Fitting a nanobody to a helix-turn-helix regulator

How do you cover a surface where leucines and aromatic rings lie among charged side chains? A binder has to shield the greasy parts from water without stranding the polar ones. That was the problem posed by this largely helical site on a helix-turn-helix transcriptional regulator from Enterobacterales.

The target sequence was: MDKKYKIIRAREVMNLIGFRARSSFDYFYKDPENHFPAPVNITKSRYGWVSSEVDAWLAERLEARGRNNPGKDA

The nanobody started as: QVQLQESGGGVVGPGGSLRLACAFSGRSDDFAVLAWFRQTPGEERDFVAAIFRLTGSSSYGDFVEGRFTITRDNAKNTVNLQMNFLKPEDTADYYCAALEVLTPFDMRLYWGQGTQVTVSS

In silico complex, binder last:
């Protein structure tokens, strides 16, 4: 794999996608309607998110917004 | 107040190269994704390339076929697109874009004014 990936923790994900309160983030990622990647366990009691999956989730949002913001206005 | 300004566009022959640059201002580390799109008149905007803040990894549209490289220069607050082996089909207005994520339900996409790339035989 030529891409580097790592497991990132809740605080880093929260900072990336704009959550300040952990409870709000917990509701968000657990709601299947948001299609956010499920966490993976690092240990029995520690978990995080695969960085490449979070990037993919962002890429989908970027591409959808890019298509919906017509460049003819720019 | 976010501003993006593209530069480096121009006219080049087939097989040539150009290097586009996008200078951005405002909160320099707040963008989750920095990207390039392109558009020809009367068509939808095409995704060209993106670089992700989280990993530094890159993603490209299928038409790129390994010919373009997106990079970020944190010292200069720029994102660059190196374009090699240009084809007439690459003729388009190229737009820099930045994705700010305020919440997952409030994402803002900022655009530059565009820079024209023309590949003529």
């Amino acid at each position: 794999m030529d891409k580097k990936y790592k497991i990132i923790r809740a605080r880093e994900v929260m900072n990336l996608i704009g959550f300040r309160a952990r409870s709000s983030f917990d509701y968000f990622y657990k709601d299947p309607e948001n299609h956010f990647p499920a966490p993976v366990n690092i240990t029995k009691s520690r978990y995080g998110w695969v960085s490449s999956e979070v990037d993919a989730w962002l890429a989908e949002r970027l591409e959808a917004r890019g298509r919906n913001n017509p460049g003819k206005d720019a | 107040q976010v501003q993006l300004q593209e530069s480096g566009g121009g006219v080049v022959g087939p097989g040539g190269s150009l290097r586009l640059a996008c200078a951005f201002s405002g909160r320099s580390d707040d963008f989750a994704v920095l990207a390039w799109f392109r558009q020809t008149p009367g068509e939808e905007r095409d995704f060209v390339a993106a670089i992700f803040r989280l990993t530094g990894s890159s993603s490209y549209g299928d038409f790129v076929e390994g010919r373009f490289t997106i990079t970020r220069d944190n010292a200069k607050n720029t994102v660059n697109l190196q374009m090699n082996f240009l084809k007439p089909e690459d003729t388009a207005d190229y737009y820099c874009a930045a994705l700010e994520v305020l919440t997952p339900f409030d994402m803002r996409l900022y655009w530059g004014q565009g820079t024209q790339v023309t590949v003529s035989s």

Residues are numbered sequentially along each chain, not by an antibody scheme. All structures and binding outcomes here were computed, not measured.

1. We begin with three nanobody substitutions, T55S in CDR2 and L102V and P104G in CDR3. T55 touched target S51 and hydrogen-bonded to D55, L102 grazed target I17 and G18, and P104 lay against target I17, F19, F28 and W57. The variant was predicted to bind better and became the parent sequence, the base for further changes. S55 kept the hydrogen bond, V102 remained peripheral, and G104 traded proline's packing for a backbone-to-backbone hydrogen bond with target I17. Glycine's flexibility may have allowed that approach, though no substitution was tested alone.

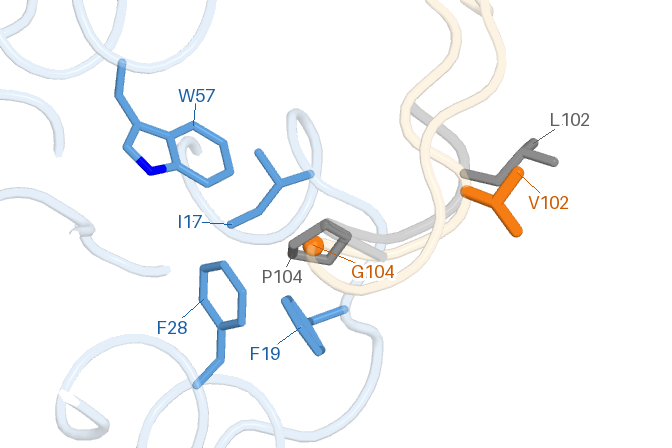
P104G and L102V near target I17, F19, F28 and W57, with old side chains gray, new ones orange and target residues blue. Dashes in these pictures mark polar contacts in a single prediction; the text goes by what most predictions agree on, which may be fewer bonds.

2. Next came F52I, S55G and Y110F. In CDR2, F52 rested on target D55, L58 and A59, and S55 bonded to target D55; in CDR3, Y110 touched target A74. Predicted affinity was far lower, and no reliable complex emerged. Losing both an aromatic ring and a hydroxyl beside the same aspartate may have loosened CDR2.

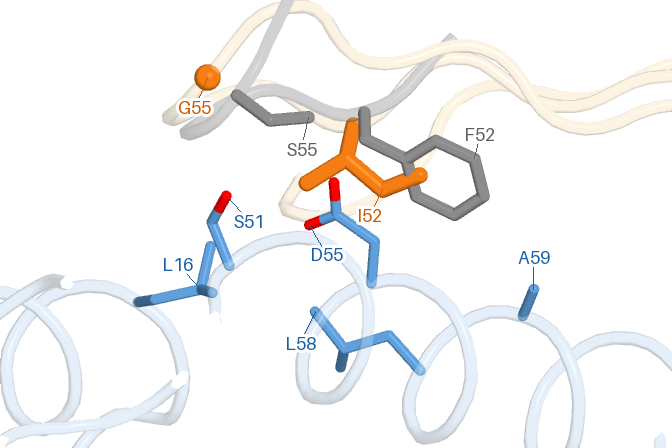
F52I and S55G with target D55, L58 and A59.

3. This variant combined R53G and S57G in CDR2 with M107N in CDR3. R53 brushed target N15 and L16, S57 brushed target D55, and M107 nestled against target W57 and R61. By the model, binding was much less likely, with the nanobody's placement uncertain. Asparagine may have been too short and polar to replace methionine, and two glycines could have slackened CDR2.

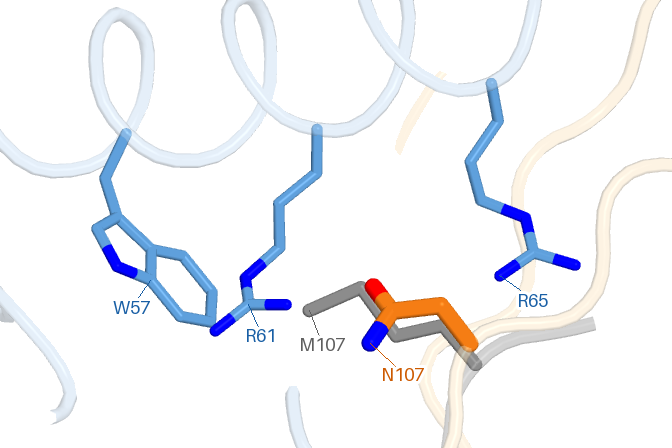
M107N with target W57, R61 and R65.

4. Then came F52W, S55G and V102L. F52 covered target D55, L58 and A59, S55 bonded to that aspartate, and V102 skimmed target I17 and G18. The set was predicted to weaken binding greatly and left no dependable contacts to inspect. S55G was shared with variant 2, making it a suspect, but tryptophan's bulk could also have interfered.

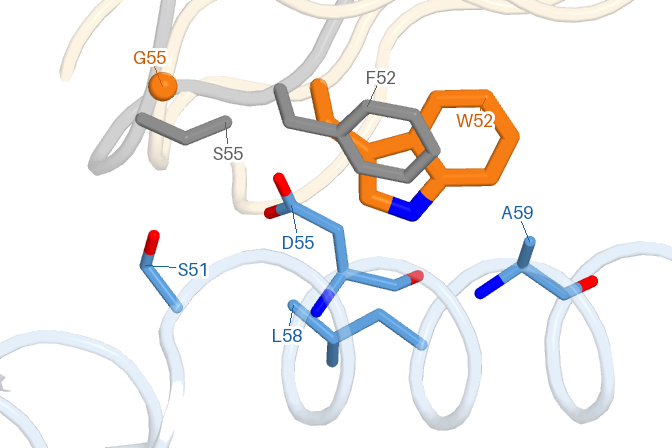
F52W and S55G beside target S51, D55, L58 and A59.

5. A32E changed a CDR1 alanine that sat against target L16 and L58. Predicted affinity dropped sharply, and the model could not settle on a complex. Pressing a larger, charged side chain against two leucines probably cost both room and hydration.

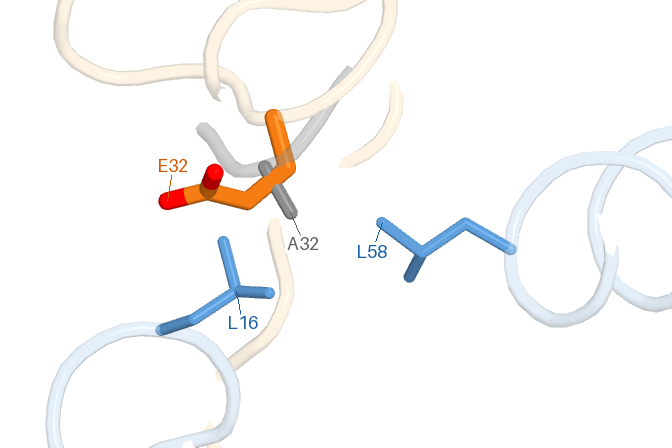
A32E with target L16 and L58.

6. G104I replaced the CDR3 glycine whose backbone bonded to target I17. This variant was predicted to bind far worse, with no trustworthy arrangement. Proline had been accommodated here earlier, so the trouble was perhaps isoleucine's particular branched bulk, crowding the loop's approach.

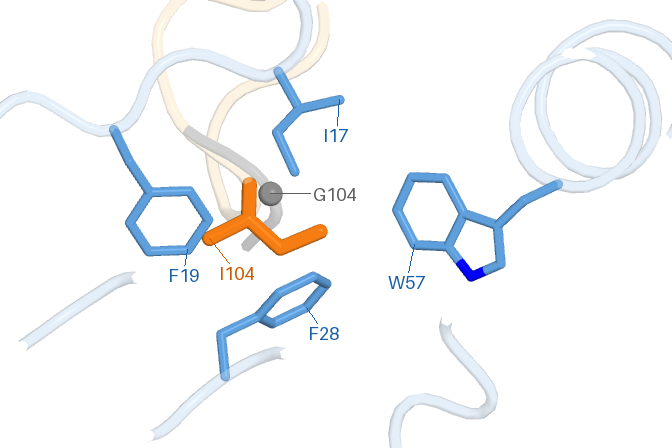
G104I near target I17, F19, F28 and W57.

7. Now consider A35R in CDR1, with L99I and T103V in CDR3. A35 and L99 both met target L62, while T103 only just reached target I17 and G18. Binding became far less likely in the model, which offered no clear docking. A long, charged arginine beside that leucine seemed a plausible cause, although its effect could not be separated from the others.

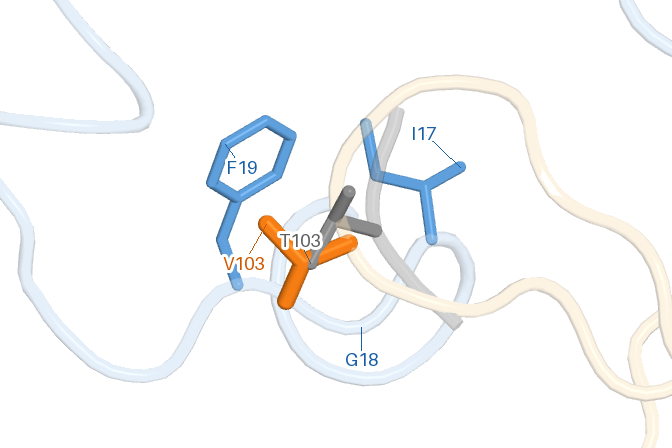
T103V beside target I17, G18 and F19.

8. S57Q, L109V and Y110F followed. S57 lightly touched target D55, while in CDR3, L109 leaned on target R65 and Y110 on target A74. Predicted affinity was lower. Q57 bonded to the backbone of target K3, V109 touched target L62 and R65, and F110 had no stable partner. Nanobody V33 gained target L62 and nanobody L99 gained target L58, but A35 lost its hold on target L62. The new contacts may have reflected a shifted, poorer fit.

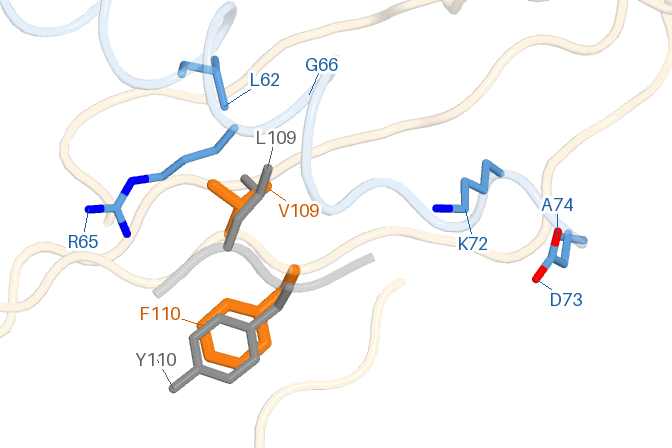
L109V and Y110F with target L62, R65 and A74.

9. V33D in CDR1 came with S57T and L109I. V33 lay on target L58, S57 grazed target D55, and L109 met target R65. Together they were predicted to weaken binding severely, and no credible complex formed. As with A32E, a carboxylate facing target L58 was a likely liability, though here it was not isolated.

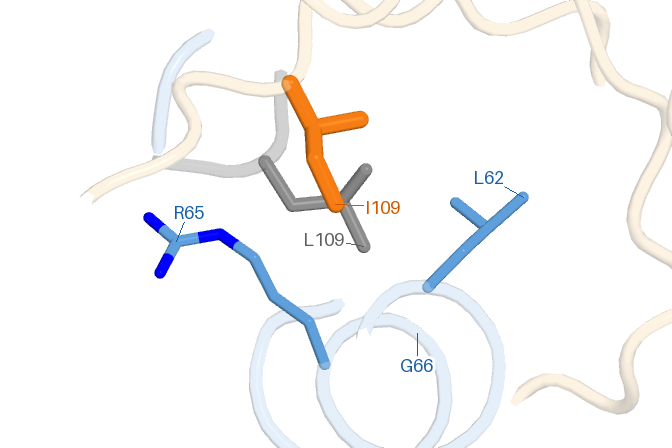
L109I near target L62, R65 and G66.

10. The next variant carried F52H, R53E and F105G. F52 contacted target D55, L58 and A59, R53 skimmed target N15 and L16, and F105 in CDR3 met target F19 and F28. It was predicted to bind much worse, and its position was unresolved. Removing two phenyl rings may have stripped away too much nonpolar surface, with the charge reversal possibly contributing.

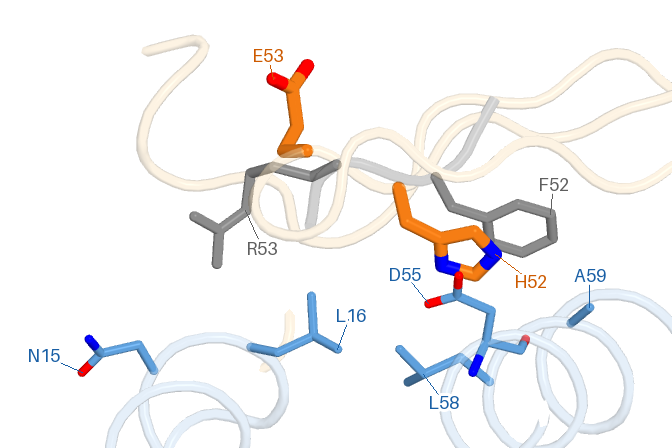
F52H and R53E with target N15, L16, D55, L58 and A59.

11. R53P alone altered the CDR2 arginine at the fringe of target N15 and L16. The model rated binding less likely and gave no reliable placement. Such faint contacts hardly explained the loss; proline may instead have distorted the loop by restricting its backbone.

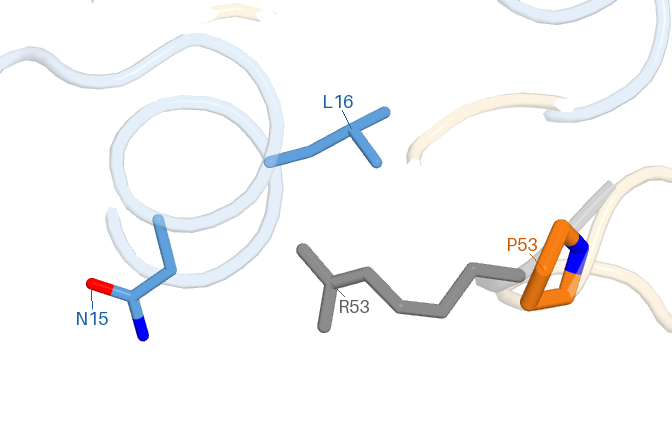
R53P beside target N15 and L16.

12. S57N, L99H and T103N arrived together. L99 pressed on target L62, whereas S57 was marginal at target D55, as was T103 at target I17 and G18. Computed affinity fell steeply, without a well-defined complex. A polar histidine was perhaps a poor partner for the leucine, though either asparagine could have mattered.

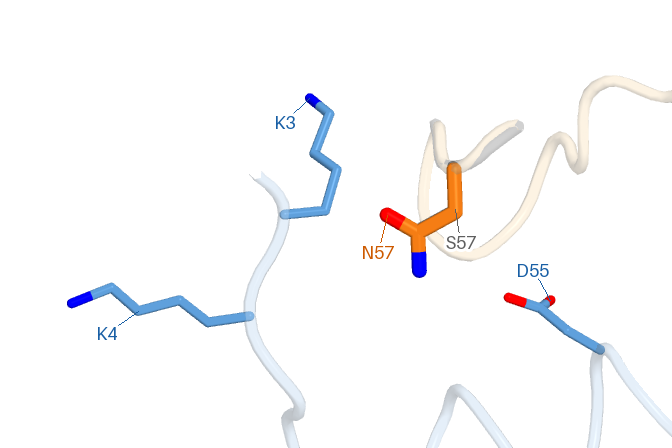
S57N with target K3, K4 and D55.

13. F52Y added a hydroxyl to the ring lying across target D55, L58 and A59. It was predicted to strengthen binding and entered the parent sequence. Y52 kept those three contacts, and nanobody M107 gained packing against target R65. Tyrosine preserved the ring's shape and may have suited the partly polar surroundings, but no new hydrogen bond appeared to explain the gain.

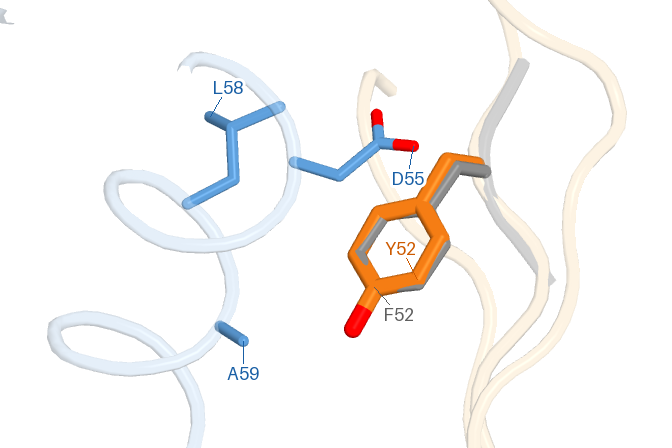
F52Y with target D55, L58 and A59.

14. F105Q put an amide in place of the CDR3 ring that touched target F19 and F28. Predicted affinity was far higher, and this became the parent sequence. Q105 lay against target F28 and W57, hydrogen-bonded to target N34 and R61, and bonded through its backbone to target R65. Nanobody T103 also gained a bond to the target's G18 backbone and contact with its F19. Glutamine apparently suited this mixed patch, offering methylenes to the rings and an amide to their polar neighbors.

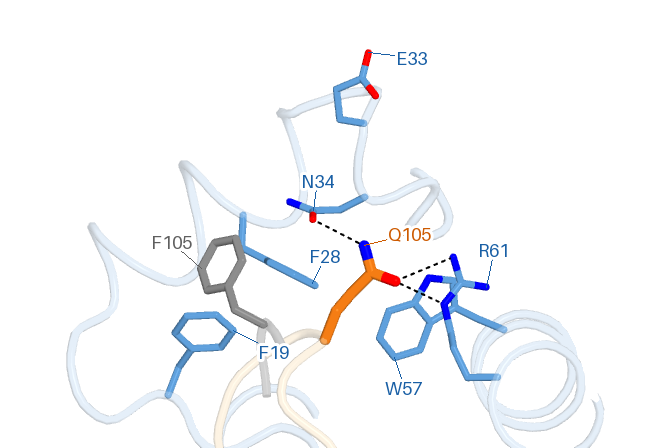
F105Q among target F19, F28, N34, W57 and R61.

15. Y52L, S57D and Y110M came next. In this parent, Y52 rested on target D55 and A59, S57 brushed target K4 and D55, and Y110 had no consistent contact. The variant was much less likely to bind, by the model, and could not be placed with confidence. Ring loss, or repulsion between the new aspartate and target D55, could have been responsible.

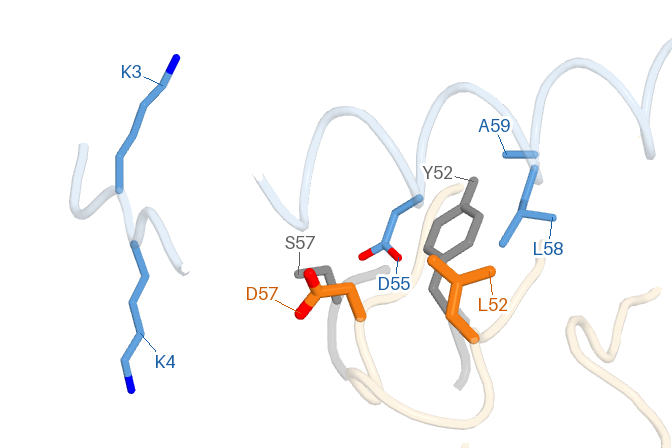
Y52L and S57D near target K4, D55 and A59.

16. V101I, T103K and Q105F all lay in CDR3. V101 touched target I17, and T103 engaged target G18 and F19. Q105 met target F28 and W57 and bonded to target N34, R61 and R65. The combination was predicted to bind far worse. I101 added target W57, and K103 kept target F19 while making backbone bonds with I17 and G18. However, F105 found no lasting contact, and nanobody A32 lost target L58. Given variant 14, losing glutamine's network probably outweighed the additions.

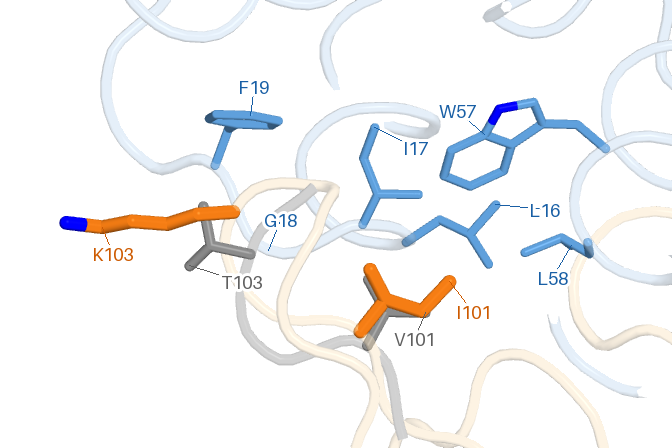
T103K and V101I with target I17, G18, F19 and W57.

17. L99V shortened the CDR3 leucine that contacted target L62. Predicted affinity was much lower, and no convincing complex remained. Since valine is also nonpolar, leucine's reach and shape probably mattered, consistent with the losses in variants carrying isoleucine or histidine here.

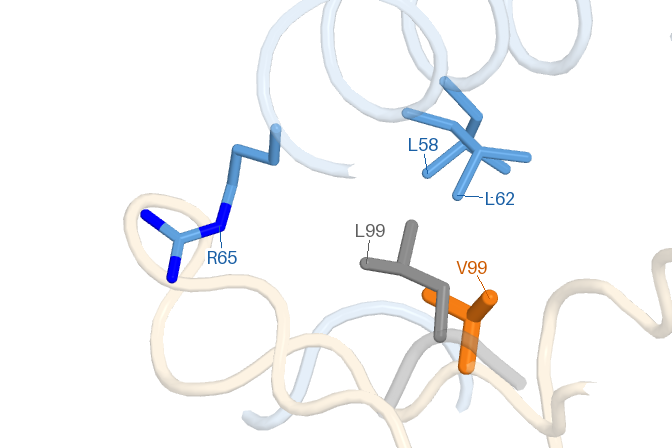
L99V beside target L58, L62 and R65.

The best design was therefore variant 14, which carried F52Y, T55S, L102V, P104G and F105Q. It had a confidently modelled interface and was predicted to bind far better than the starting nanobody.

Its sequence was: QVQLQESGGGVVGPGGSLRLACAFSGRSDDFAVLAWFRQTPGEERDFVAAIYRLSGSSSYGDFVEGRFTITRDNAKNTVNLQMNFLKPEDTADYYCAALEVVTGQDMRLYWGQGTQVTVSS

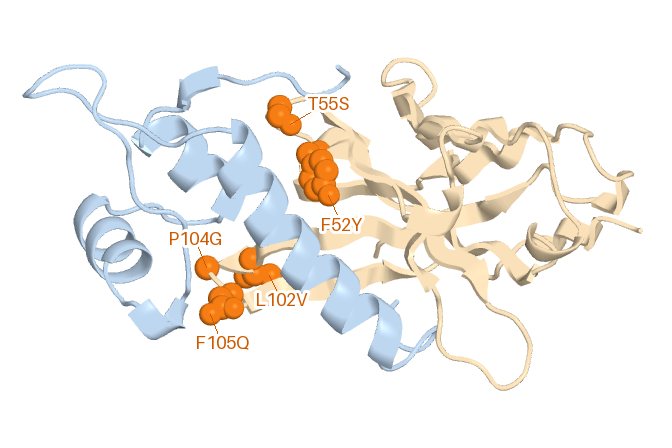
The whole final complex, with the target pale blue, the nanobody pale orange and side chains that differ from the start as orange spheres.

So what did this target want? Over its L58 and L62, the predictions favored fitted nonpolar side chains: nanobody A32, V33, A35 and L99, supported by framework F37 and F47. Beside target D55, they favored tyrosine over phenylalanine at nanobody position 52, with S55 supplying a hydrogen bond. In CDR3, they favored glycine at 104 against the target's backbone and, most clearly, glutamine at 105 to bridge aromatic and polar neighbors, while M107 covered target W57, R61 and R65.

The predictions argued against charge facing the target's leucines, a shorter side chain at nanobody position 99, branched bulk at 104 and proline at 53. Warnings about removing the ring at 52 or the hydroxyl at 55 were less certain, because those substitutions always came with others.